# Fitting a minibinder to a greasy surface with charged neighbors

A patch of exposed hydrophobic side chains poses a chemical problem: a binder has to cover it without stranding nearby charges and backbone groups away from water. Here the patch belongs to a Parcubacteria group protein containing a transcriptional repressor PaaX-like central Cas2-like domain. Its helices and loops mix phenylalanine, leucine and alanine with arginine, lysine and glutamate.

The target sequence, possibly one domain of that protein: MSKVRFVLEALGAVGFATLDSFFPRKYTRARSARILFGLDAAPRISRHDFSSVLWRLKREGLVARTTREGNAGWSITSKGEKTMKCFRPVIFVPPSDGIMRLVIFDIPEKERKKRRALRAELISFNFSQLQKSVWAGENPLPEDFLSFLDELNLKNKVHIFSVRKHGTLQK

The starting 80-residue minibinder: MSRIEKIVRFLLTAAAMNRNVEGLELTEQDLYDYLLELMGRRFSKREIQEIMDLMYEQARSFFEMRRDENGNIVLTVRKR

Structure prediction before any mutation:
Amino acid sequence: MSKVRFVLEALGAVGFATLDSFFPRKYTRARSARILFGLDAAPRISRHDFSSVLWRLKREGLVARTTREGNAGWSITSKGEKTMKCFRPVIFVPPSDGIMRLVIFDIPEKERKKRRALRAELISFNFSQLQKSVWAGENPLPEDFLSFLDELNLKNKVHIFSVRKHGTLQK
Amino acid sequence: MSRIEKIVRFLLTAAAMNRNVEGLELTEQDLYDYLLELMGRRFSKREIQEIMDLMYEQARSFFEMRRDENGNIVLTVRKR
């Protein structure tokens, strides 16, 4: 499951949060809920990783640092809400197989709603943006992803490659 | 998207990230306490039941639902 999607959905649900809201120092009740939904009982994402994702999301304009009642924290932006609305229902994302893949696209500005939907889908599959319109990841893209492209009439505008040699790619 | 729908989506995403949760029981009180700690908001009994109903409806393959002796919803993570 994508750490970026998780953090964005968490802020979308909460509205405004400090980092401590998701990593409480003392957690004495709701043990079952902590085990099932929490971050601290079975570490899936560290506090550091969560913070790093927040700053990445801020650079992309999806979240913003805000203050509420004297507390510095984080809130989802309008752009972040639009991206979150593009997430399809929770699906099992196959684990990374170590095979680097590139997704390259050329979607006109007039179709920016489709571009936002594609970005949301790539985020859900744990892909990261390398540069404008070029995304990379190590997760398999299943047949469902190809069907998604067909539904948006994007098959001829989106190209997917598996990388044999990484060259200058850092992953 | 409504607030309730956003909460349900988040909770299901969080649950999907977890391992070794088979057989775990989630009660209305557990969920209430968790959301109060997480969001600082007191949810009504009706709201908690609505969230749990939607979680079950959207994840029938993951949860079993029952009602306890007081009529409160209990979700149990299915064993695979």
């Amino acid at each position: 499951m994508s750490k970026v999607r998780f953090v964005l959905e968490a802020l979308g649900a909460v509205g405004f949060a400090t980092l401590d809201s998701f990593f409480p120092r003392k957690y004495t009740r709701a043990r079952s809920a902590r085990i099932l939904f929490g971050l601290d009982a079975a570490p899936r994402i560290s506090r550091h990783d969560f913070s790093s994702v927040l700053w990445r999301l801020k650079r992309e304009g999806l979240v913003a640092r805000t203050t509420r009642e004297g507390n510095a924290g984080w809130s989802i932006t309008s752009k972040g809400e639009k991206t979150m609305k593009c997430f399809r229902p929770v699906i099992f994302v196959p684990p990374s197989d170590g095979i680097m893949r590139l997704v390259i696209f050329d979607i006109p500005e007039k179709e920016r709603k489709k571009r936002r939907a594609l970005r949301a889908e790539l985020i859900s599959f744990n892909f990261s943006q390398l540069q404008k319109s070029v995304w990379a990841g190590e997760n398999p893209l299943p047949e469902d992803f190809l069907s998604f492209l067909d539904e948006l009439n994007l098959k001829n505008k989106v190209h997917i490659f598996s990388v044999r040699k990484h060259g200058t790619l850092q992953k | 998207m409504s607030r309730i729908e956003k909460i349900v989506r988040f909770l299901l995403t969080a649950a999907a990230m977890n391992r070794n949760v088979e057989g775990l029981e989630l009660t209305e009180q557990d969920l209430y306490d968790y959301l109060l700690e997480l969001m600082g908001r007191r949810f009504s009994k009706r709201e908690i039941q609505e969230i749990m109903d939607l979680m079950y409806e959207q994840a029938r393959s993951f949860f079993e639902m029952r009602r306890d002796e007081n009529g409160n919803i209990v979700l149990t993570v299915r064993k695979r």

Every structure and outcome here is computed, and none is measured. Each round changes the binder and compares it with the reference, the best design so far.

## Round 1: R9V + D30V

With R9V + D30V, predicted affinity is lower. In the binder's first helix, R9 hydrogen-bonds to the backbone of target M84 and F87, which a valine side chain cannot do. In the second helix, V30 gains packing against target A30 and A33. The lost bonds may outweigh that gain, though neither change is tested alone.

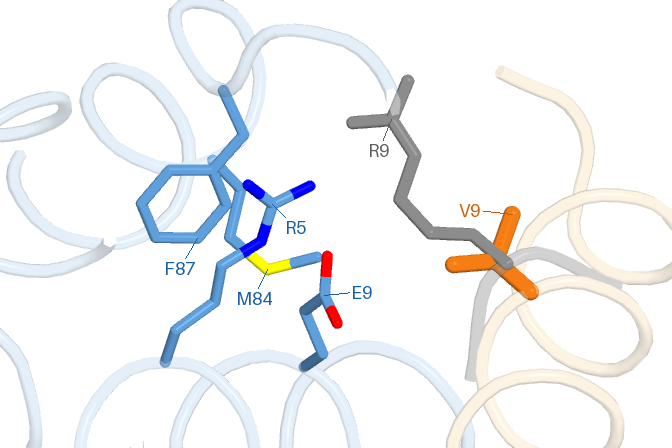
R9V beside target R5, E9, M84 and F87, with the old side chain gray, the new one orange and target residues blue. Throughout, dashed lines are the polar contacts of just the one model drawn; only those that persist from model to model count as bonds in the text.

## Round 2: V21T + D30E

V21T + D30E is predicted to boost binding, and this design becomes the reference. Binder loop position 21 touches target L36 either way. D30 only grazes the target, whereas the longer E30 rests against target A30 and S32 and hydrogen-bonds to the S32 backbone. Extra reach is a plausible explanation, but T21 may contribute.

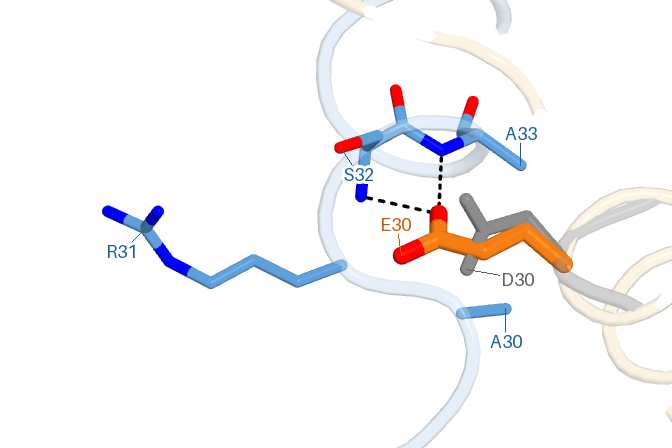
D30E near target A30, S32 and A33, with the old binder laid onto the new pose.

## Round 3: N18W

N18W leaves predicted affinity about the same, so N18 stays. In this binder loop, tryptophan keeps a hydrogen bond to the target's L36 backbone, adds one to G38, and lies against L36, L39 and R44. The added contacts bring no evident benefit.

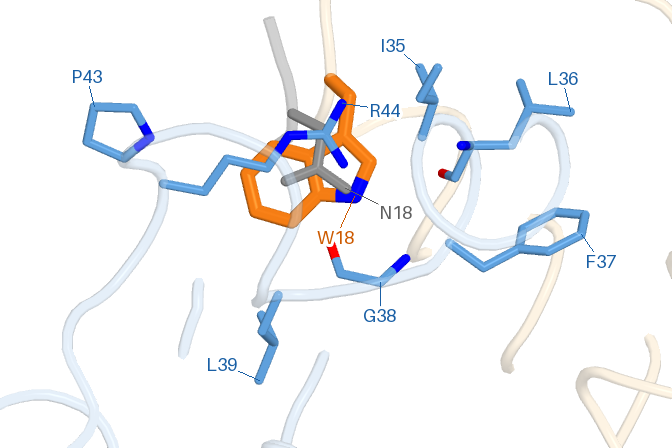
N18W among target L36, G38, L39 and R44.

## Round 4: L31Y

Predicted affinity is far lower with L31Y. Leucine in the binder's second helix just brushes target F37, while tyrosine packs against it. The contacts do not explain the loss; perhaps the larger, hydroxyl-bearing ring fits poorly within the binder.

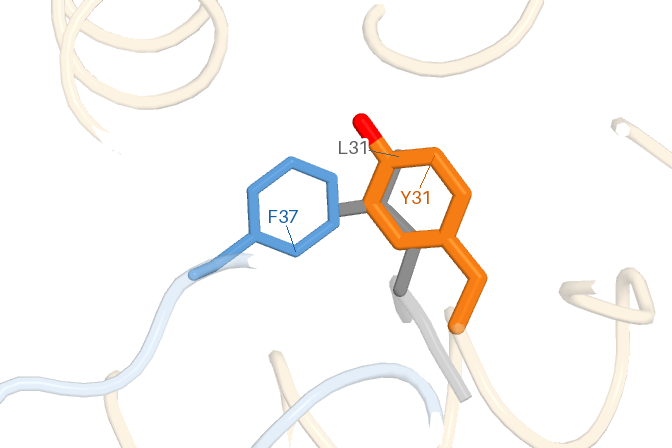
L31Y next to target F37.

## Round 5: K6Y + I7M

K6Y + I7M is predicted to diminish binding sharply. In the reference's first helix, K6 lies along target G12, A13 and M84 and forms a salt bridge with E81, while binder I7 hardly reaches target A13. The variant cannot be placed reliably. Losing lysine's charge is one possible cause.

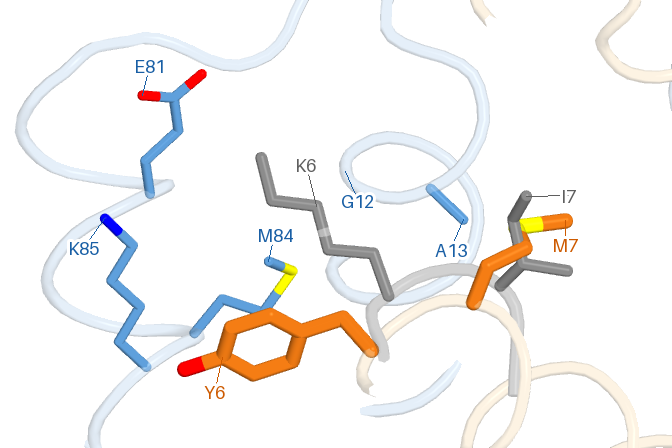
K6Y + I7M near target G12, A13, E81 and M84.

## Round 6: M17Q + T21Y

For M17Q + T21Y, predicted affinity is lower. M17, in the binder's first helix, touches target M1 and F6, but the more polar glutamine loses F6. Binder position 21 trades target L36 for I35. Either lost hydrophobic contact could matter.

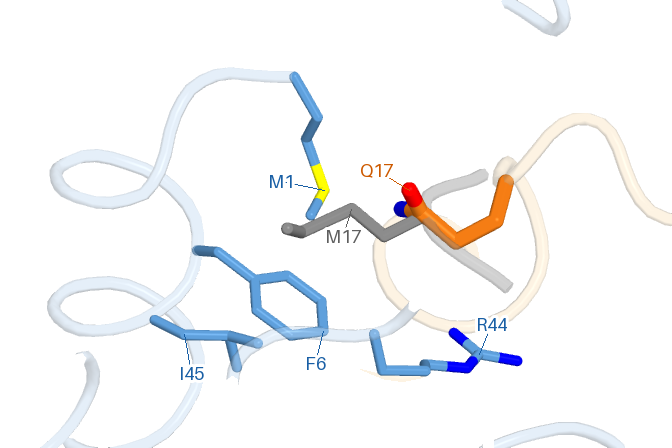
M17Q with target M1, F6, R44 and I45.

## Round 7: L11K + E30T

L11K + E30T gives much lower predicted affinity, and the variant's position on the target is uncertain. Lysine puts a charge where the binder's first helix meets target F37, and threonine lacks glutamate's reach toward target S32. Burying that charge would probably be costly, but the effects cannot be separated.

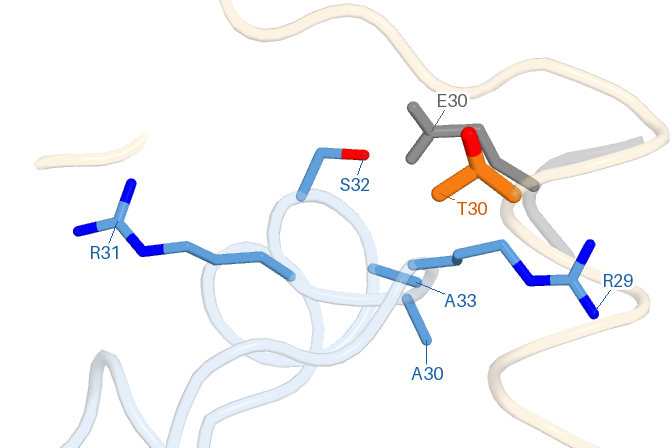
E30T beside target R29, A30, S32 and A33.

## Round 8: N18Q

Predicted binding is essentially unchanged by N18Q, and the reference stands. Glutamine leans on target L36 and moves the hydrogen bond from the backbone of L36 to that of G38. Together with N18W, this suggests that the position tolerates different side chains able to bond to the target backbone.

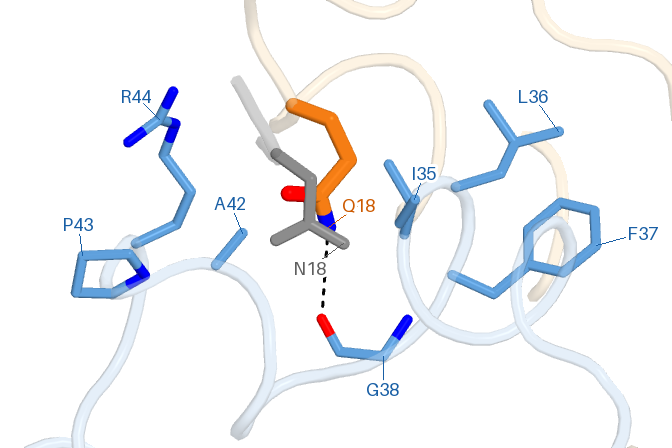
N18Q near target I35, L36 and G38.

## Round 9: L38A

L38A is predicted to diminish binding greatly. Leucine reaches from the binder's second helix to target V14, whereas alanine makes no lasting contact with the target. Since this change comes alone, it suggests that hydrophobic bulk here fills an important space.

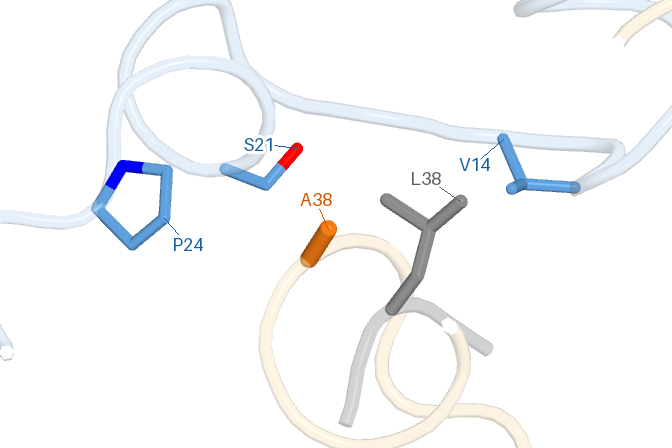
L38A with target V14, S21 and P24.

## Round 10: F10A + L11I

Predicted affinity is lower after F10A + L11I. F10, in the binder's first helix, spreads across target F6, E9, A10 and A13, and alanine retains only E9. Binder I11 still meets target F37, but binder A15 loses target L36 and F37. The missing ring is a likely cost, and isoleucine's branching may add to it.

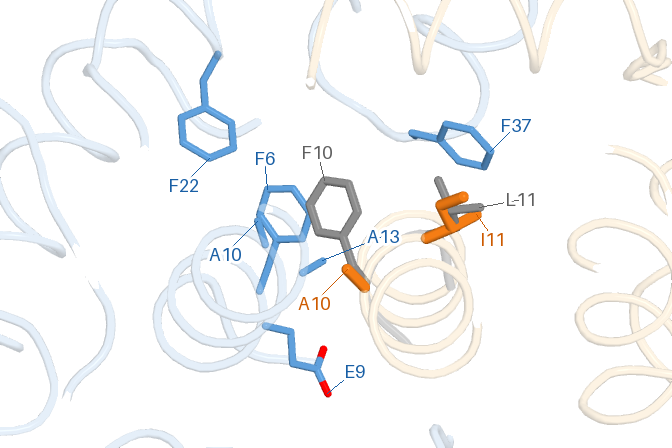
F10A + L11I facing target F6, E9, A10, A13 and F37.

## Round 11: F10H + A15L

F10H + A15L is predicted to diminish binding severely, with no trustworthy arrangement of the complex. Histidine makes the ring at binder position 10 polar, and leucine adds bulk where binder A15 sits against target L36 and F37. Polarity, crowding or both could be responsible.

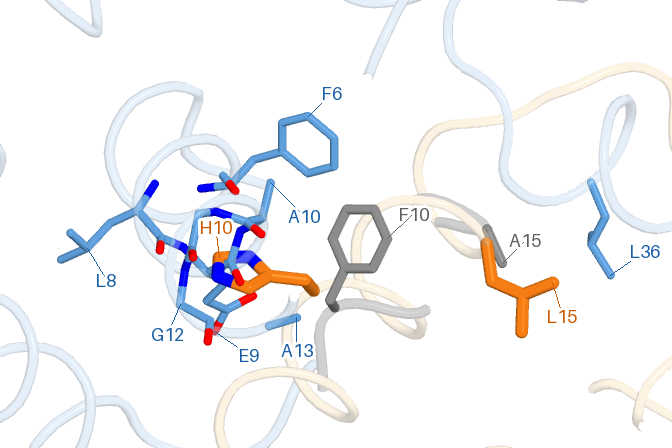
F10H + A15L laid onto the earlier design's pose, near target F6, E9, A13 and L36.

## Round 12: T13I

With T13I, predicted affinity is far lower. Threonine in the binder's first helix touches target M1 and F6 while hydrogen-bonding to E9. Isoleucine extends the packing to target E9 and V90 but cannot make that bond, and binder K6 loses its salt bridge to target E81. Covering a carboxylate while removing its polar partner seems a poor trade.

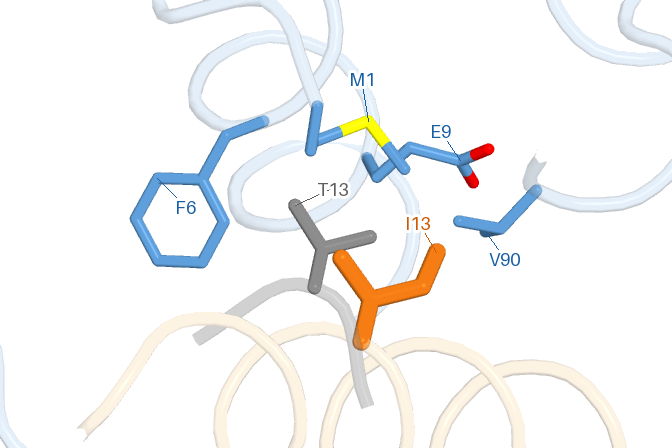
T13I among target M1, F6, E9 and V90.

## Round 13: Y34F

Y34F is predicted to boost binding and joins the reference. The ring, in the binder's second helix, keeps target A33, R34 and F37 and adds L39. Removing the hydroxyl probably suits these largely nonpolar surroundings, even though binder A15 and F62 lose touch with target L36.

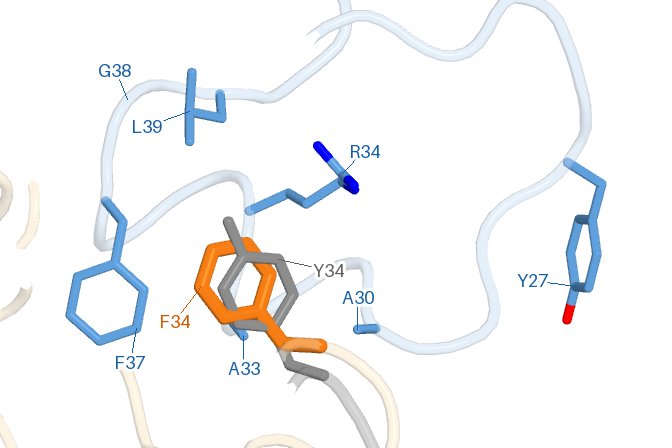
Y34F against target A33, R34, F37 and L39.

## Round 14: F34M + Q58R

Predicted affinity is higher with F34M + Q58R, and both changes carry forward. Methionine keeps target A33, R34 and F37 and exchanges L39 for A30, while binder F10 picks up target F22 and L39. A flexible chain may let the surfaces settle together. Position 58, in the binder's third helix, has no consistent target contact before or after, though an indirect contribution remains possible.

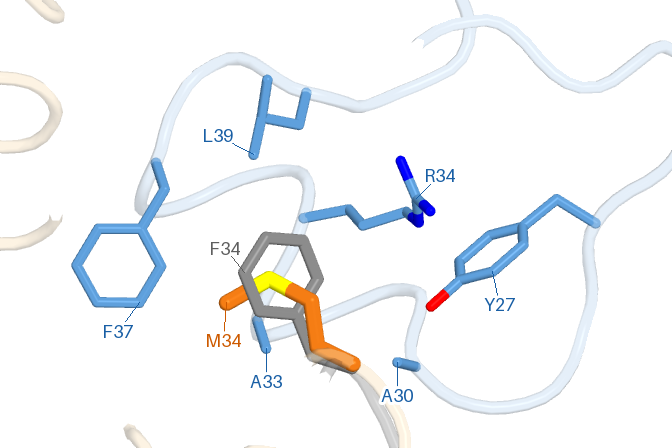
F34M with target A30, A33, R34, F37 and L39.

## Round 15: R9V + L11I

R9V + L11I makes predicted affinity much lower. Valine gives up arginine's hydrogen bond to the target F87 backbone, while isoleucine still touches target F37. Binder F10 also loses target F22. Both changes appeared in earlier unfavorable pairs, but their separate costs are unknown.

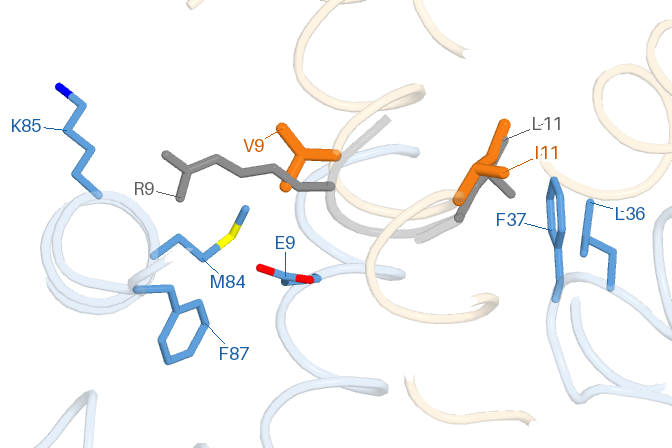
R9V + L11I near target E9, F37 and F87.

## Round 16: M17W + E37Y

M17W + E37Y is predicted to diminish binding. Tryptophan keeps methionine's partners and adds target K3, but binder T13 loses target M1 and F6. In the binder's second helix, Y37 gives up a salt bridge with target R34 for packing against P24 and T28 and a bond to the D20 backbone. The new contacts apparently fail to repay those lost.

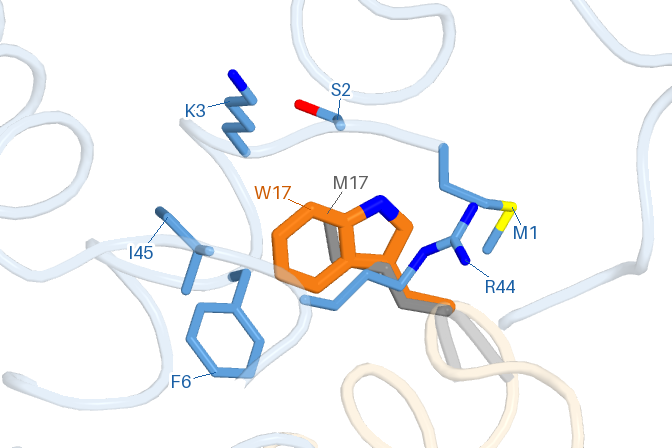
M17W beside target M1, K3, F6, R44 and I45.

## Round 17: F10W + L12V

Predicted affinity is far lower for F10W + L12V. Tryptophan keeps most of phenylalanine's partners but loses target F6, as do binder T13 and M17. The shorter V12 no longer reaches target V90. The larger ring may unseat the first helix, although valine's weak helix preference could also contribute.

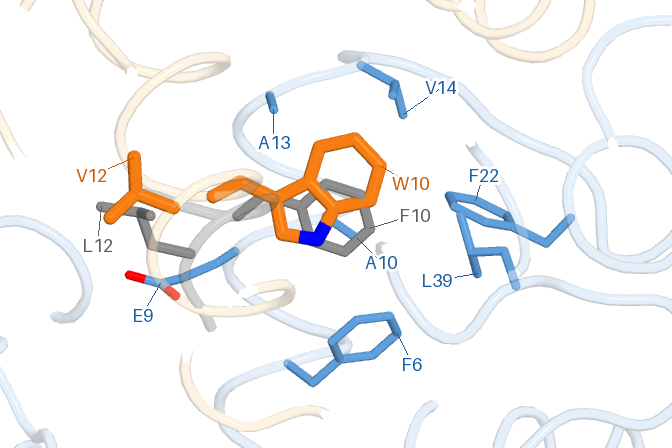
F10W + L12V with target F6, A13, F22 and L39.

## What this target wants

The best design comes from round 14. It differs from the start by V21T + D30E + Y34M + Q58R, with far higher predicted affinity and a confidently modelled interface.

Its sequence: MSRIEKIVRFLLTAAAMNRNTEGLELTEQELYDMLLELMGRRFSKREIQEIMDLMYERARSFFEMRRDENGNIVLTVRKR

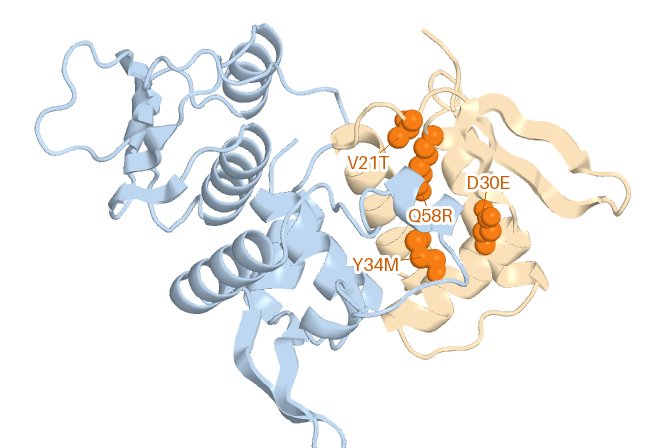
The final complex, with the target pale blue, the binder pale orange and side chains that differ from the start as orange spheres.

The predictions favor a closely fitted hydrophobic face. On the binder's first helix, that means F10 over target F6, A10 and A13, L11 and a small A15 against target F37, and M17 beside target M1 and F6, though this evidence comes from paired changes. On the second helix, they favor leucine's bulk at 38 and a nonpolar side chain at 34, either phenylalanine or, alongside R58, methionine.

Around that face, they favor polar groups with specific partners: binder T13 with target E9, binder K6 with target E81, binder R9 with the target F87 backbone, and binder E30 and E37 with target S32 and R34, respectively. Of these, only T13 is tested alone. Binder position 18 is more forgiving.

The changes to avoid, by these predictions, are those that strip away such polar partners, put charge against target F37, shrink binder L38, or bring larger rings to binder positions 10 and 31.